Side-chain replacements in a nanobody against an Aeromonas LysR regulator

The target was a LysR family transcriptional regulator from Aeromonas, possibly just one domain of it: MNIARLKNFTEIVKNNFNISATAEKLYTSQPTLSKQMKMLEEELGQALFTRKGKNLAGLTPMGEQVMELARGVVAQVEQIGQLSLGDQLATSGVLRIATTHTMARYKLCRRSLPNSPAATPR

The starting nanobody, numbered straight along the chain, was: QVQLQESGGGLVQAGGSLRLSCAASGNIDFIFGEGWYRQAPGKERELVAGIRIGGRTKYADSVKGRFTISRDNAKNTVYLQMNSLKPEDTAVYYCAVSLYLTDWDDPDSLYWGQGTQVTVSS

A model of the two together, with the target as the first chain:
């Protein structure tokens, strides 16, 4: 499972299934991004996107489930990266100014994560 | 922690059109389901239209062919285009969102807007 492909999957959804615009935002090509999504679907053995002609139209039921989990994975990966920036700021004061949101992230309690039993039955 | 800003309500003559908008903000990573409910005086709140993050839609029979729900994932915004309005469409319209794949049948799992009045004069 490739975390970068999961992140790119979430970006396509966030950009209204516009693969070309998403590829441009991610500084990659549309053929490269399309191949990454095909590889993700092949690895999972199911389609994630619905299509209308050649264009992506939305998500399959599997695609919706993967999207919910993938946003959680991407959020945790970003949180790990912020720990590294936190350590870097502890040794260099300059970087703390550039990352003013790091401490707000640590104050988000685990209860607000999508997997909280109090929030959903999933 | 989720804030919903509804707009687009008001007074319109029968046969007219309105477009409702609901923008979600706050501490959210994604919105899985969005919808519009309505409540006329002395009646129970009913689902008018729903849309899932994957693009699938659902409509009450009374509004099919006249109302169109859509979403813009980049703006965390849902729209309800209401055409051919009738006096019986007069109600307070509520935006509702789900942060999980949990079914629309659990109102306690939804975040609700404060409502916007739609009045259709004969």
């Amino acid at each position: 499972m490739n975390i970068a492909r999961l992140k790119n999957f979430t970006e396509i959804v966030k950009n209204n299934f516009n693969i070309s615009a998403t590829a441009e935002k991610l500084y990659t090509s549309q053929p490269t991004l399309s191949k990454q999504m095909k590889m993700l679907e092949e690895e999972l053995g199911q389609a994630l996107f619905t299509r209308k002609g050649k264009n992506l139209a939305g998500l399959t039921p599997m695609g919706e489930q993967v999207m919910e989990l993938a946003r959680g994975v991407v959020a945790q990966v970003e949180q790990i990266g912020q720990l590294s920036l936190g350590d870097q700021l502890a040794t260099s004061g300059v970087l703390r100014i550039a990352t003013t949101h790091t401490m707000a992230r640590y104050k988000l309690c685990r209860r607000s994560l999508p997997n909280s039993p109090a929030a959903t039955p999933r | 922690q989720v804030q919903l800003q509804e707009s687009g309500g008001g007074l319109v003559q029968a046969g007219g059109s309105l477009r409702l908008s609901c923008a979600a903000s706050g501490n959210i990573d994604f919105i899985f389901g969005e919808g519009w409910y309505r409540q006329a005086p002395g009646k129970e709140r009913e689902l008018v239209a729903g849309i899932r993050i994957g693009g699938r839609t659902k409509y009450a029979d009374s509004v099919k062919g006249r109302f169109t729900i859509s979403r813009d994932n980049a703006k965390n915004t849902v729209y309800l285009q209401m055409n051919s309005l009738k006096p019986e469409d007069t109600a307070v319209y509520y935006c509702a969102v789900s942060l999980y794949l949990t079914d629309w049948d659990d109102p306690d799992s939804l975040y609700w807007g404060q409502g916007t009045q739609v009045t259709v004069s004969s």

Every structure and binding outcome here was predicted by computation, and none came from an experiment.

Step 1. We began in the binder's CDR3 with D105Y, and predicted affinity rose. Neither aspartate nor tyrosine had a lasting contact with the target. The binder shifted, and its Ile53 lost contact with the target's Met67, so the contacts did not explain the gain. This became the working design.

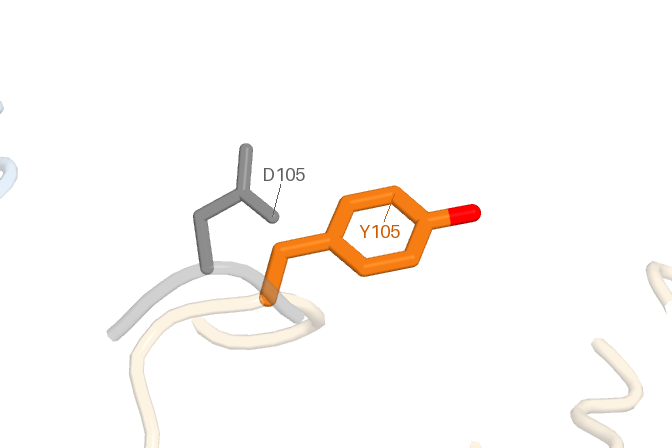
D105Y, with the old binder overlaid on the new pose and no target residue near enough to draw; close-ups show old side chains in gray, new ones in orange and target residues in blue. Only one of the repeated predictions is pictured each time, with dashes for its possible hydrogen bonds; the text counts only contacts that most of the models share.

Step 2. Next came G54D + Y100D, in CDR2 and CDR3, which ranked far worse. The binder's Gly54 had made backbone hydrogen bonds to the target's Leu59 and Glu64, while Tyr100 had brushed the target's Glu68, Arg71 and His101. The variant could not be placed reliably. Each aspartate brought negative charge near a target glutamate, so repulsion was plausible at either site. We kept neither.

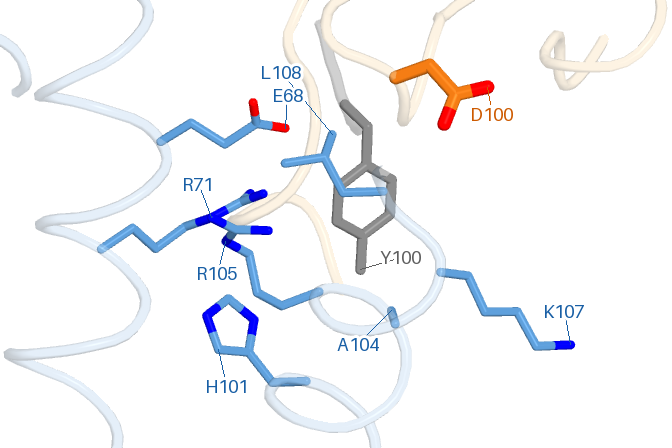
Y100D, overlaid on the earlier pose, near the target's Glu68, Arg71 and His101.

Step 3. With Y100Q alone, the binder came out ahead in the prediction. Glutamine still grazed the target's Glu68 and Arg71, though no longer His101. Elsewhere, the binder's Ile53 regained the target's Met67, and Phe30 lost a backbone hydrogen bond to the target's Arg71. Perhaps a flexible, neutral side chain suited this charged edge better than a ring. Gln100 joined the working design.

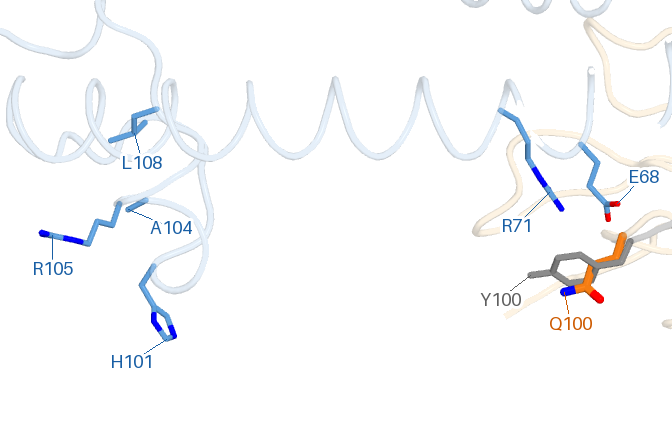
Y100Q beside the target's Glu68, Arg71 and His101.

Step 4. R52Y + L101Q, in CDR2 and CDR3, was expected to be a much weaker binder. The binder's Arg52 had lain against the target's Glu64 and formed a salt bridge with it. Leu101 had rested on the target's Glu64 and Gln65, its backbone hydrogen-bonded to Glu68. No dependable pose emerged. Losing either the charge pair or the nonpolar cover might have been responsible, and both replacements were dropped.

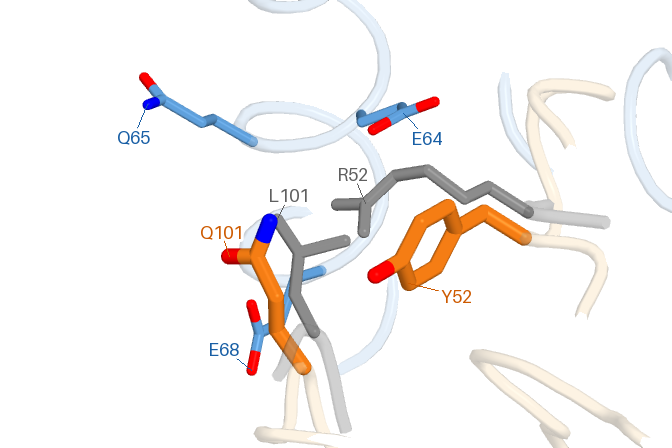
R52Y + L101Q with the target's Glu64, Gln65 and Glu68.

Step 5. Predicted affinity fell sharply with L99F + L101Q, both in CDR3. The binder's Leu99 had made a backbone hydrogen bond to the target's Arg71, whereas phenylalanine only skimmed Glu68. Gln101 lost leucine's close fit and its hydrogen bond to the target's Glu68. As the binder shifted, its Asp29 lost a salt bridge to the target's Arg71, and Phe30 left the target's Thr10 and Lys14 for Gly72. New backbone bonds from CDR1 to Arg71 apparently did not compensate, so we kept both leucines.

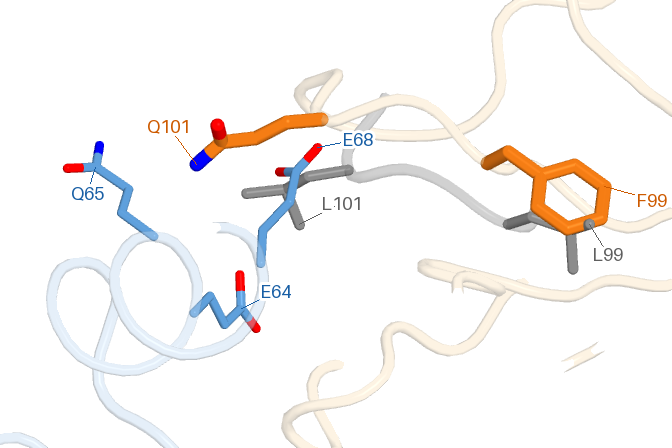
L99F + L101Q near the target's Glu64, Gln65 and Glu68.

Step 6. Within CDR2, R52H + G54S ranked far worse, and left no trustworthy pose. Histidine, short and mostly uncharged, was a poor candidate for arginine's salt bridge to the target's Glu64. Serine added a side chain where the binder's backbone met the target's strand at Leu59. Either could have mattered, and the working design stood.

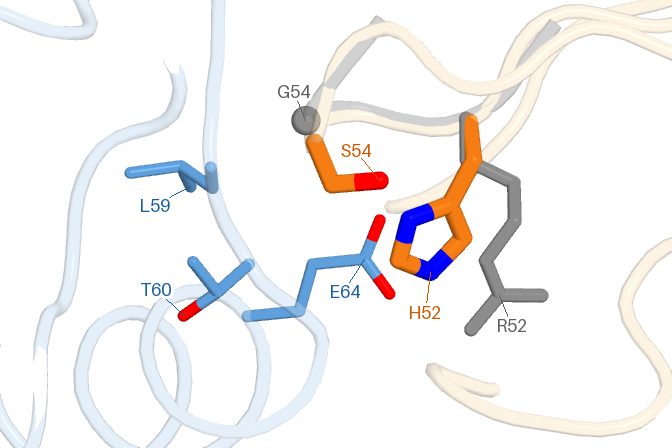
R52H + G54S, overlaid on the earlier pose, with the target's Leu59, Thr60 and Glu64.

Step 7. At the same positions, R52F + G54N came out far behind in the prediction and was set aside. Again the binding geometry was uncertain. Phenylalanine had no charge to offer the target's Glu64, and asparagine might have crowded the backbone pairing with Leu59. Glycine permits close approaches and unusual backbone angles, but it was never replaced alone, so its importance remained an inference.

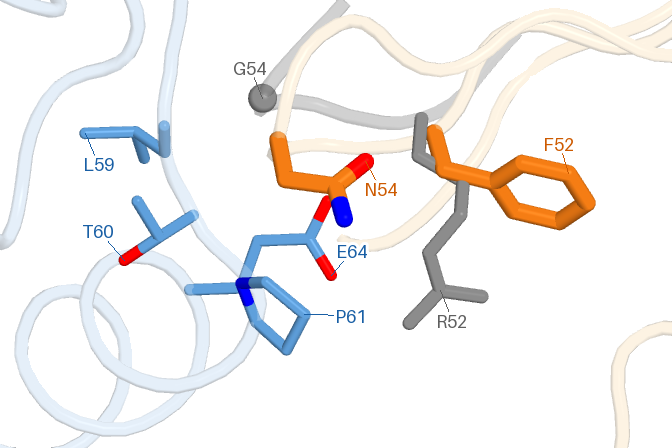
R52F + G54N, overlaid on the earlier pose, with the target's Leu59, Pro61 and Glu64.

Step 8. Back in CDR3, Q100T was expected to reduce affinity. The shorter threonine still brushed the target's Glu68 but no longer reached Arg71, while the binder's Arg56 gained contact with the target's Pro61. Reach could not be the whole story, since tyrosine had also touched Arg71. Glutamine's mix of length and flexibility may have helped, and it stayed.

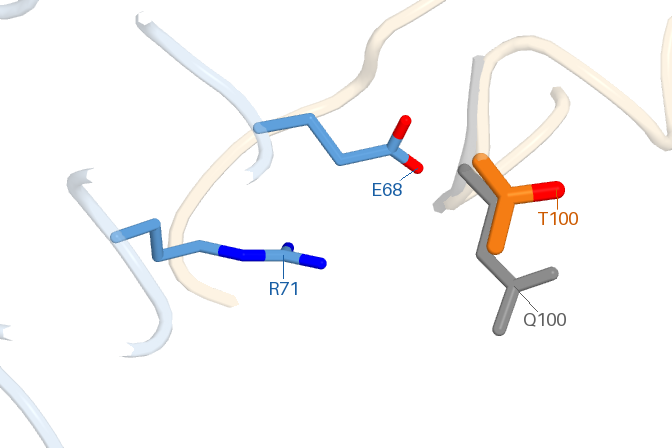
Q100T beside the target's Glu68 and Arg71.

Step 9. F32L + R56T, in CDR1 and CDR2, brought a large fall in predicted affinity. The binder's Phe32 had spread across the target's Met67, Glu68 and Arg71, and leucine held only Glu68. Thr56 merely grazed the target's Glu64, where arginine had formed a salt bridge. The binder moved, and its CDR1 contacts rearranged as in step 5. A smaller side chain at 32 may have unseated that loop, though the pair could not establish this. We discarded it.

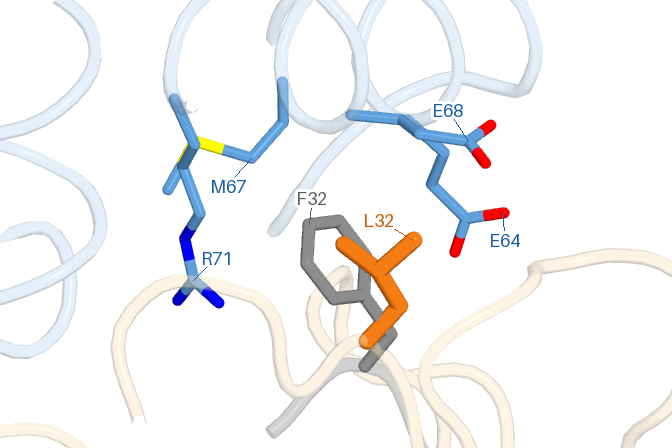
F32L with the target's Glu64, Met67, Glu68 and Arg71.

Step 10. F30K + R56E, also in CDR1 and CDR2, ranked far worse and was not kept. The binder's Phe30 had nestled among the target's Thr10, Lys14, Met67 and Arg71. The variant had no convincing pose, but two mismatches were plausible: lysine put positive charge near the target's Lys14 and Arg71, and glutamate turned the attraction to Glu64 into a repulsion.

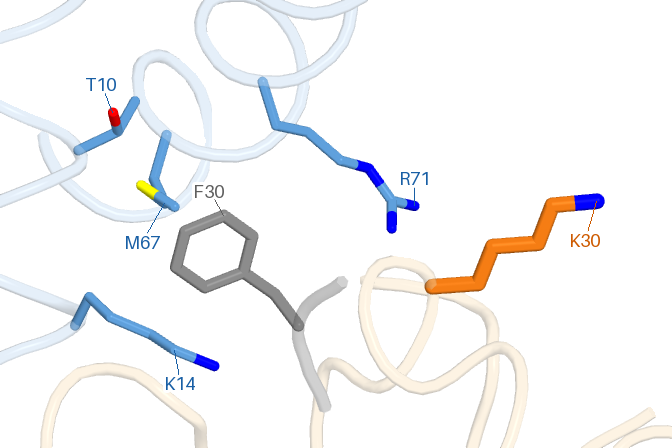
F30K, overlaid on the earlier pose, among the target's Thr10, Lys14, Met67 and Arg71.

Step 11. G33I + D108G, in CDR1 and CDR3, was expected to enhance affinity. Neither position held a persistent contact with the target before or after, so the interface offered no explanation. An effect on loop shape was conceivable, from either replacement. Both entered the working design.

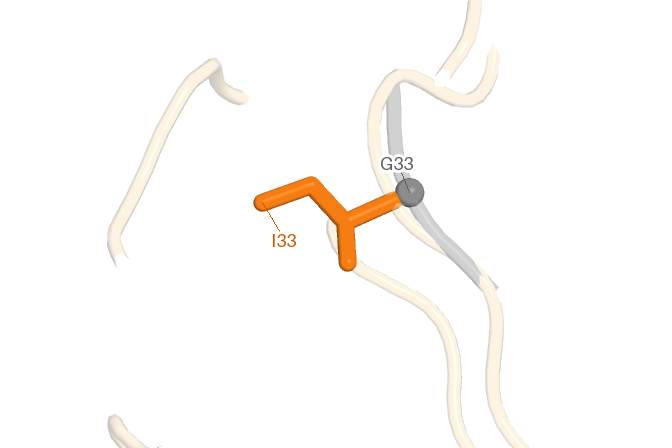
G33I, with the old binder overlaid on the new pose and no target residue near enough to draw.

Step 12. Predicted affinity rose with E34M + T102S, in CDR1 and CDR3. Neither site engaged the target directly, with old or new side chains. The binder's Leu101, however, traded its contact with the target's Gln65 for one with Glu68, and Gly54 lost its hydrogen bond to the target's Glu64. These adjustments did not clearly account for the gain. We carried the pair forward.

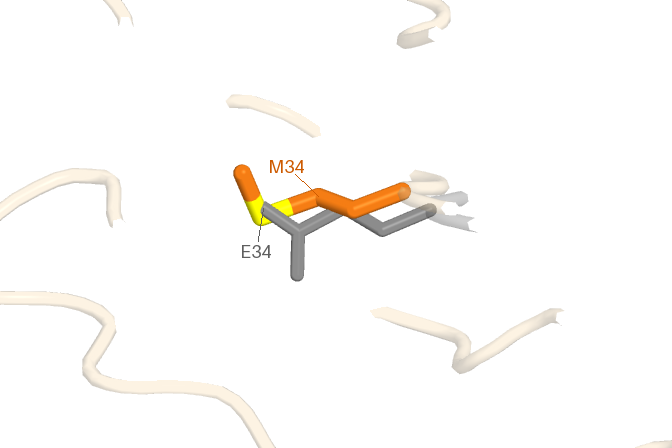
E34M, with no target residue close enough to be shown.

Step 13. F30L + L99H, in CDR1 and CDR3, came out behind in the prediction. Leu30 kept the target's Lys14 and Met67 and gained a backbone hydrogen bond to Arg71, but lost the ring's packing against Thr10 and Arg71. His99 preserved the backbone bond to the target's Arg71. The reduced coverage at 30 seemed the likelier cause, though it was not isolated. The working design was unchanged.

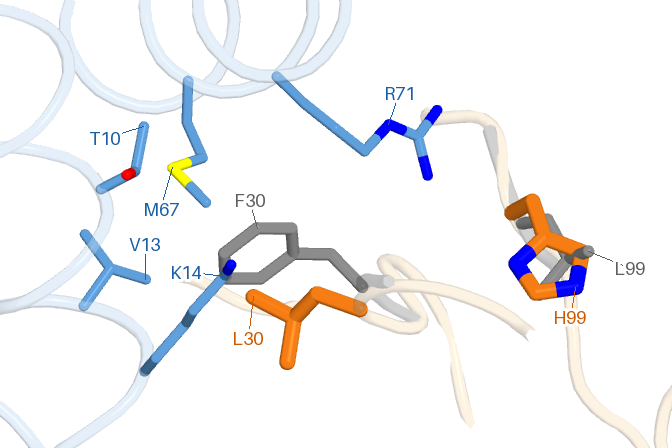
F30L + L99H with the target's Thr10, Val13, Lys14, Met67 and Arg71.

Step 14. R56N, alone in CDR2, ranked about the same. Arginine had leaned on the target's Pro61 and formed a salt bridge with Glu64; asparagine kept neither contact, and the pose shifted. So this salt bridge looked dispensable, which pointed suspicion in step 9 toward F32L. With nothing gained, Arg56 stayed.

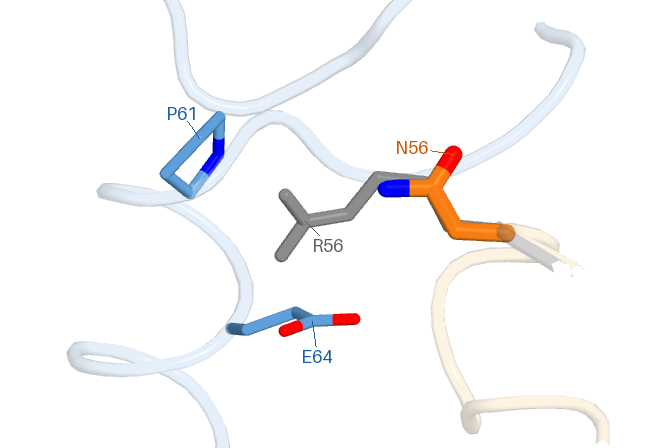
R56N near the target's Pro61 and Glu64.

Step 15. With R52Q in the same loop, predicted affinity fell. Glutamine still lay against the target's Glu64, but the salt bridge was gone and the binder shifted. Both arginines had paired with the same glutamate, yet only this one's removal carried a clear cost. That suggested a need for positive charge at 52, consistent with the tyrosine, histidine and phenylalanine variants. We retained Arg52.

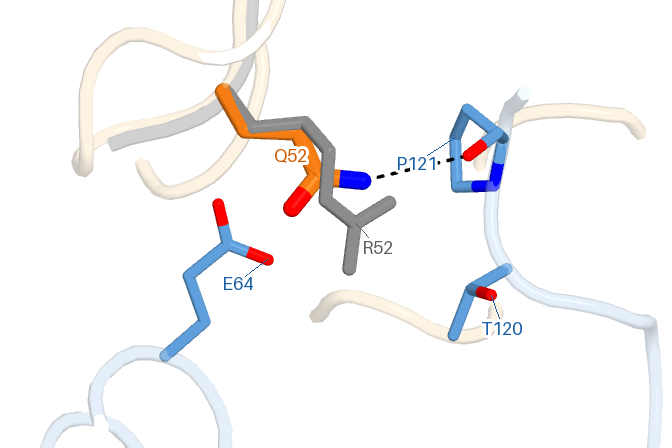
R52Q, with the old binder overlaid on the new pose, and the target's Glu64, Thr120 and Pro121.

Step 16. D29K, a charge reversal in CDR1, was expected to give a weaker binder. The binder's Asp29 had rested against the target's Arg71 in a salt bridge. Lys29 instead paired with the target's Glu78 and made a backbone hydrogen bond to Lys14. A new salt bridge apparently could not replace the one to Arg71, so aspartate remained.

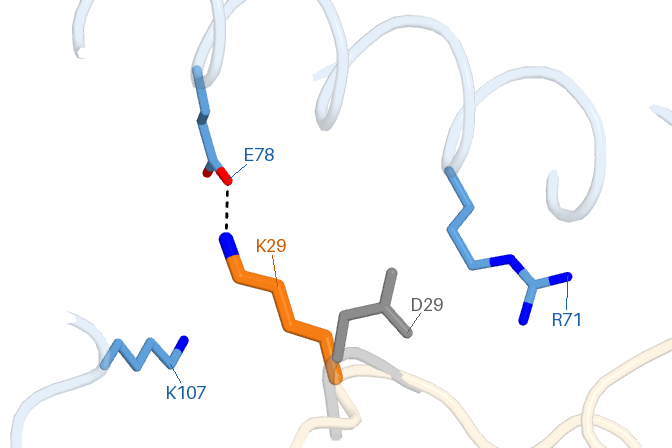
D29K with the target's Arg71, Glu78 and Lys107.

Step 17. F30K + L101Y, in CDR1 and CDR3, ranked far worse, and its placement on the target was unresolved. Lysine again replaced the ring between the target's Lys14 and Arg71. Tyrosine may also have been too bulky for leucine's seat on the target's Glu64 and Glu68. We could not divide the blame, and adopted neither.

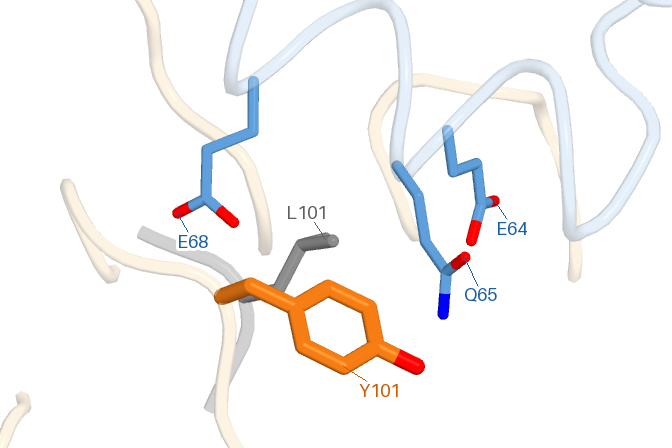
L101Y, overlaid on the earlier pose, with the target's Glu64, Gln65 and Glu68.

Step 18. Predicted affinity dropped steeply with F32I + L99V, in CDR1 and CDR3. Val99 kept the backbone bond to the target's Arg71, but Ile32 lost Met67 and Arg71 and only skimmed Glu68. The pose shifted, pulling the binder's Asp29 off the target's Arg71 and Phe30 off Thr10. As in step 9, an aliphatic side chain seemed unable to stand in for the ring, although valine could have contributed. The pair was rejected.

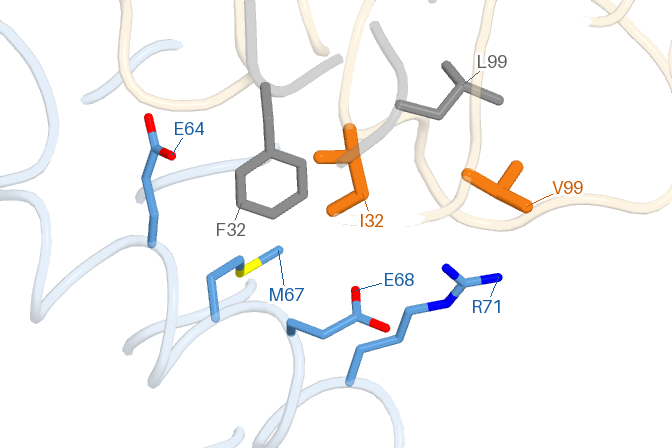
F32I + L99V with the target's Glu64, Met67, Glu68 and Arg71.

The best design was therefore the one from step 12, carrying G33I + E34M + Y100Q + T102S + D105Y + D108G. It ranked far better than the start, and its interface was predicted with confidence.

Its sequence was: QVQLQESGGGLVQAGGSLRLSCAASGNIDFIFIMGWYRQAPGKERELVAGIRIGGRTKYADSVKGRFTISRDNAKNTVYLQMNSLKPEDTAVYYCAVSLQLSDWYDPGSLYWGQGTQVTVSS

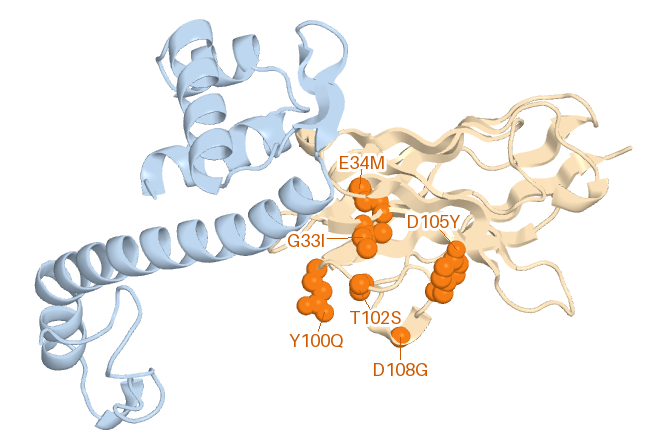
The final complex, with the target in pale blue, the binder in pale orange and side chains that differ from the start as orange spheres.

So what did this target want? The predictions favored opposite charges facing its helix: binder Arg52 for target Glu64, and binder Asp29 for target Arg71, each supported by a single replacement. They also favored aromatic rings at binder positions 30 and 32, covering Met67 and its neighbors, along with Gly54 against the target's Leu59 strand and leucines at 99 and 101, although that evidence came from paired replacements.

The binder's Ile53 sat on the target's Val13 and Met67, and its framework residues Asp72, Asn73 and Ala74 hydrogen-bonded to the target's stretch from Val13 to Asn16; these were never varied. Binder position 56 tolerated asparagine, and 100 did best with glutamine.

The predictions argued against removing the charge at 52, reversing it at 29 or giving up either ring, and more tentatively against adding a side chain at 54 or placing like charges together. They favored preserving that core and varying the loop positions around it, where all the gains arose, at residues that touched the target lightly or not at all.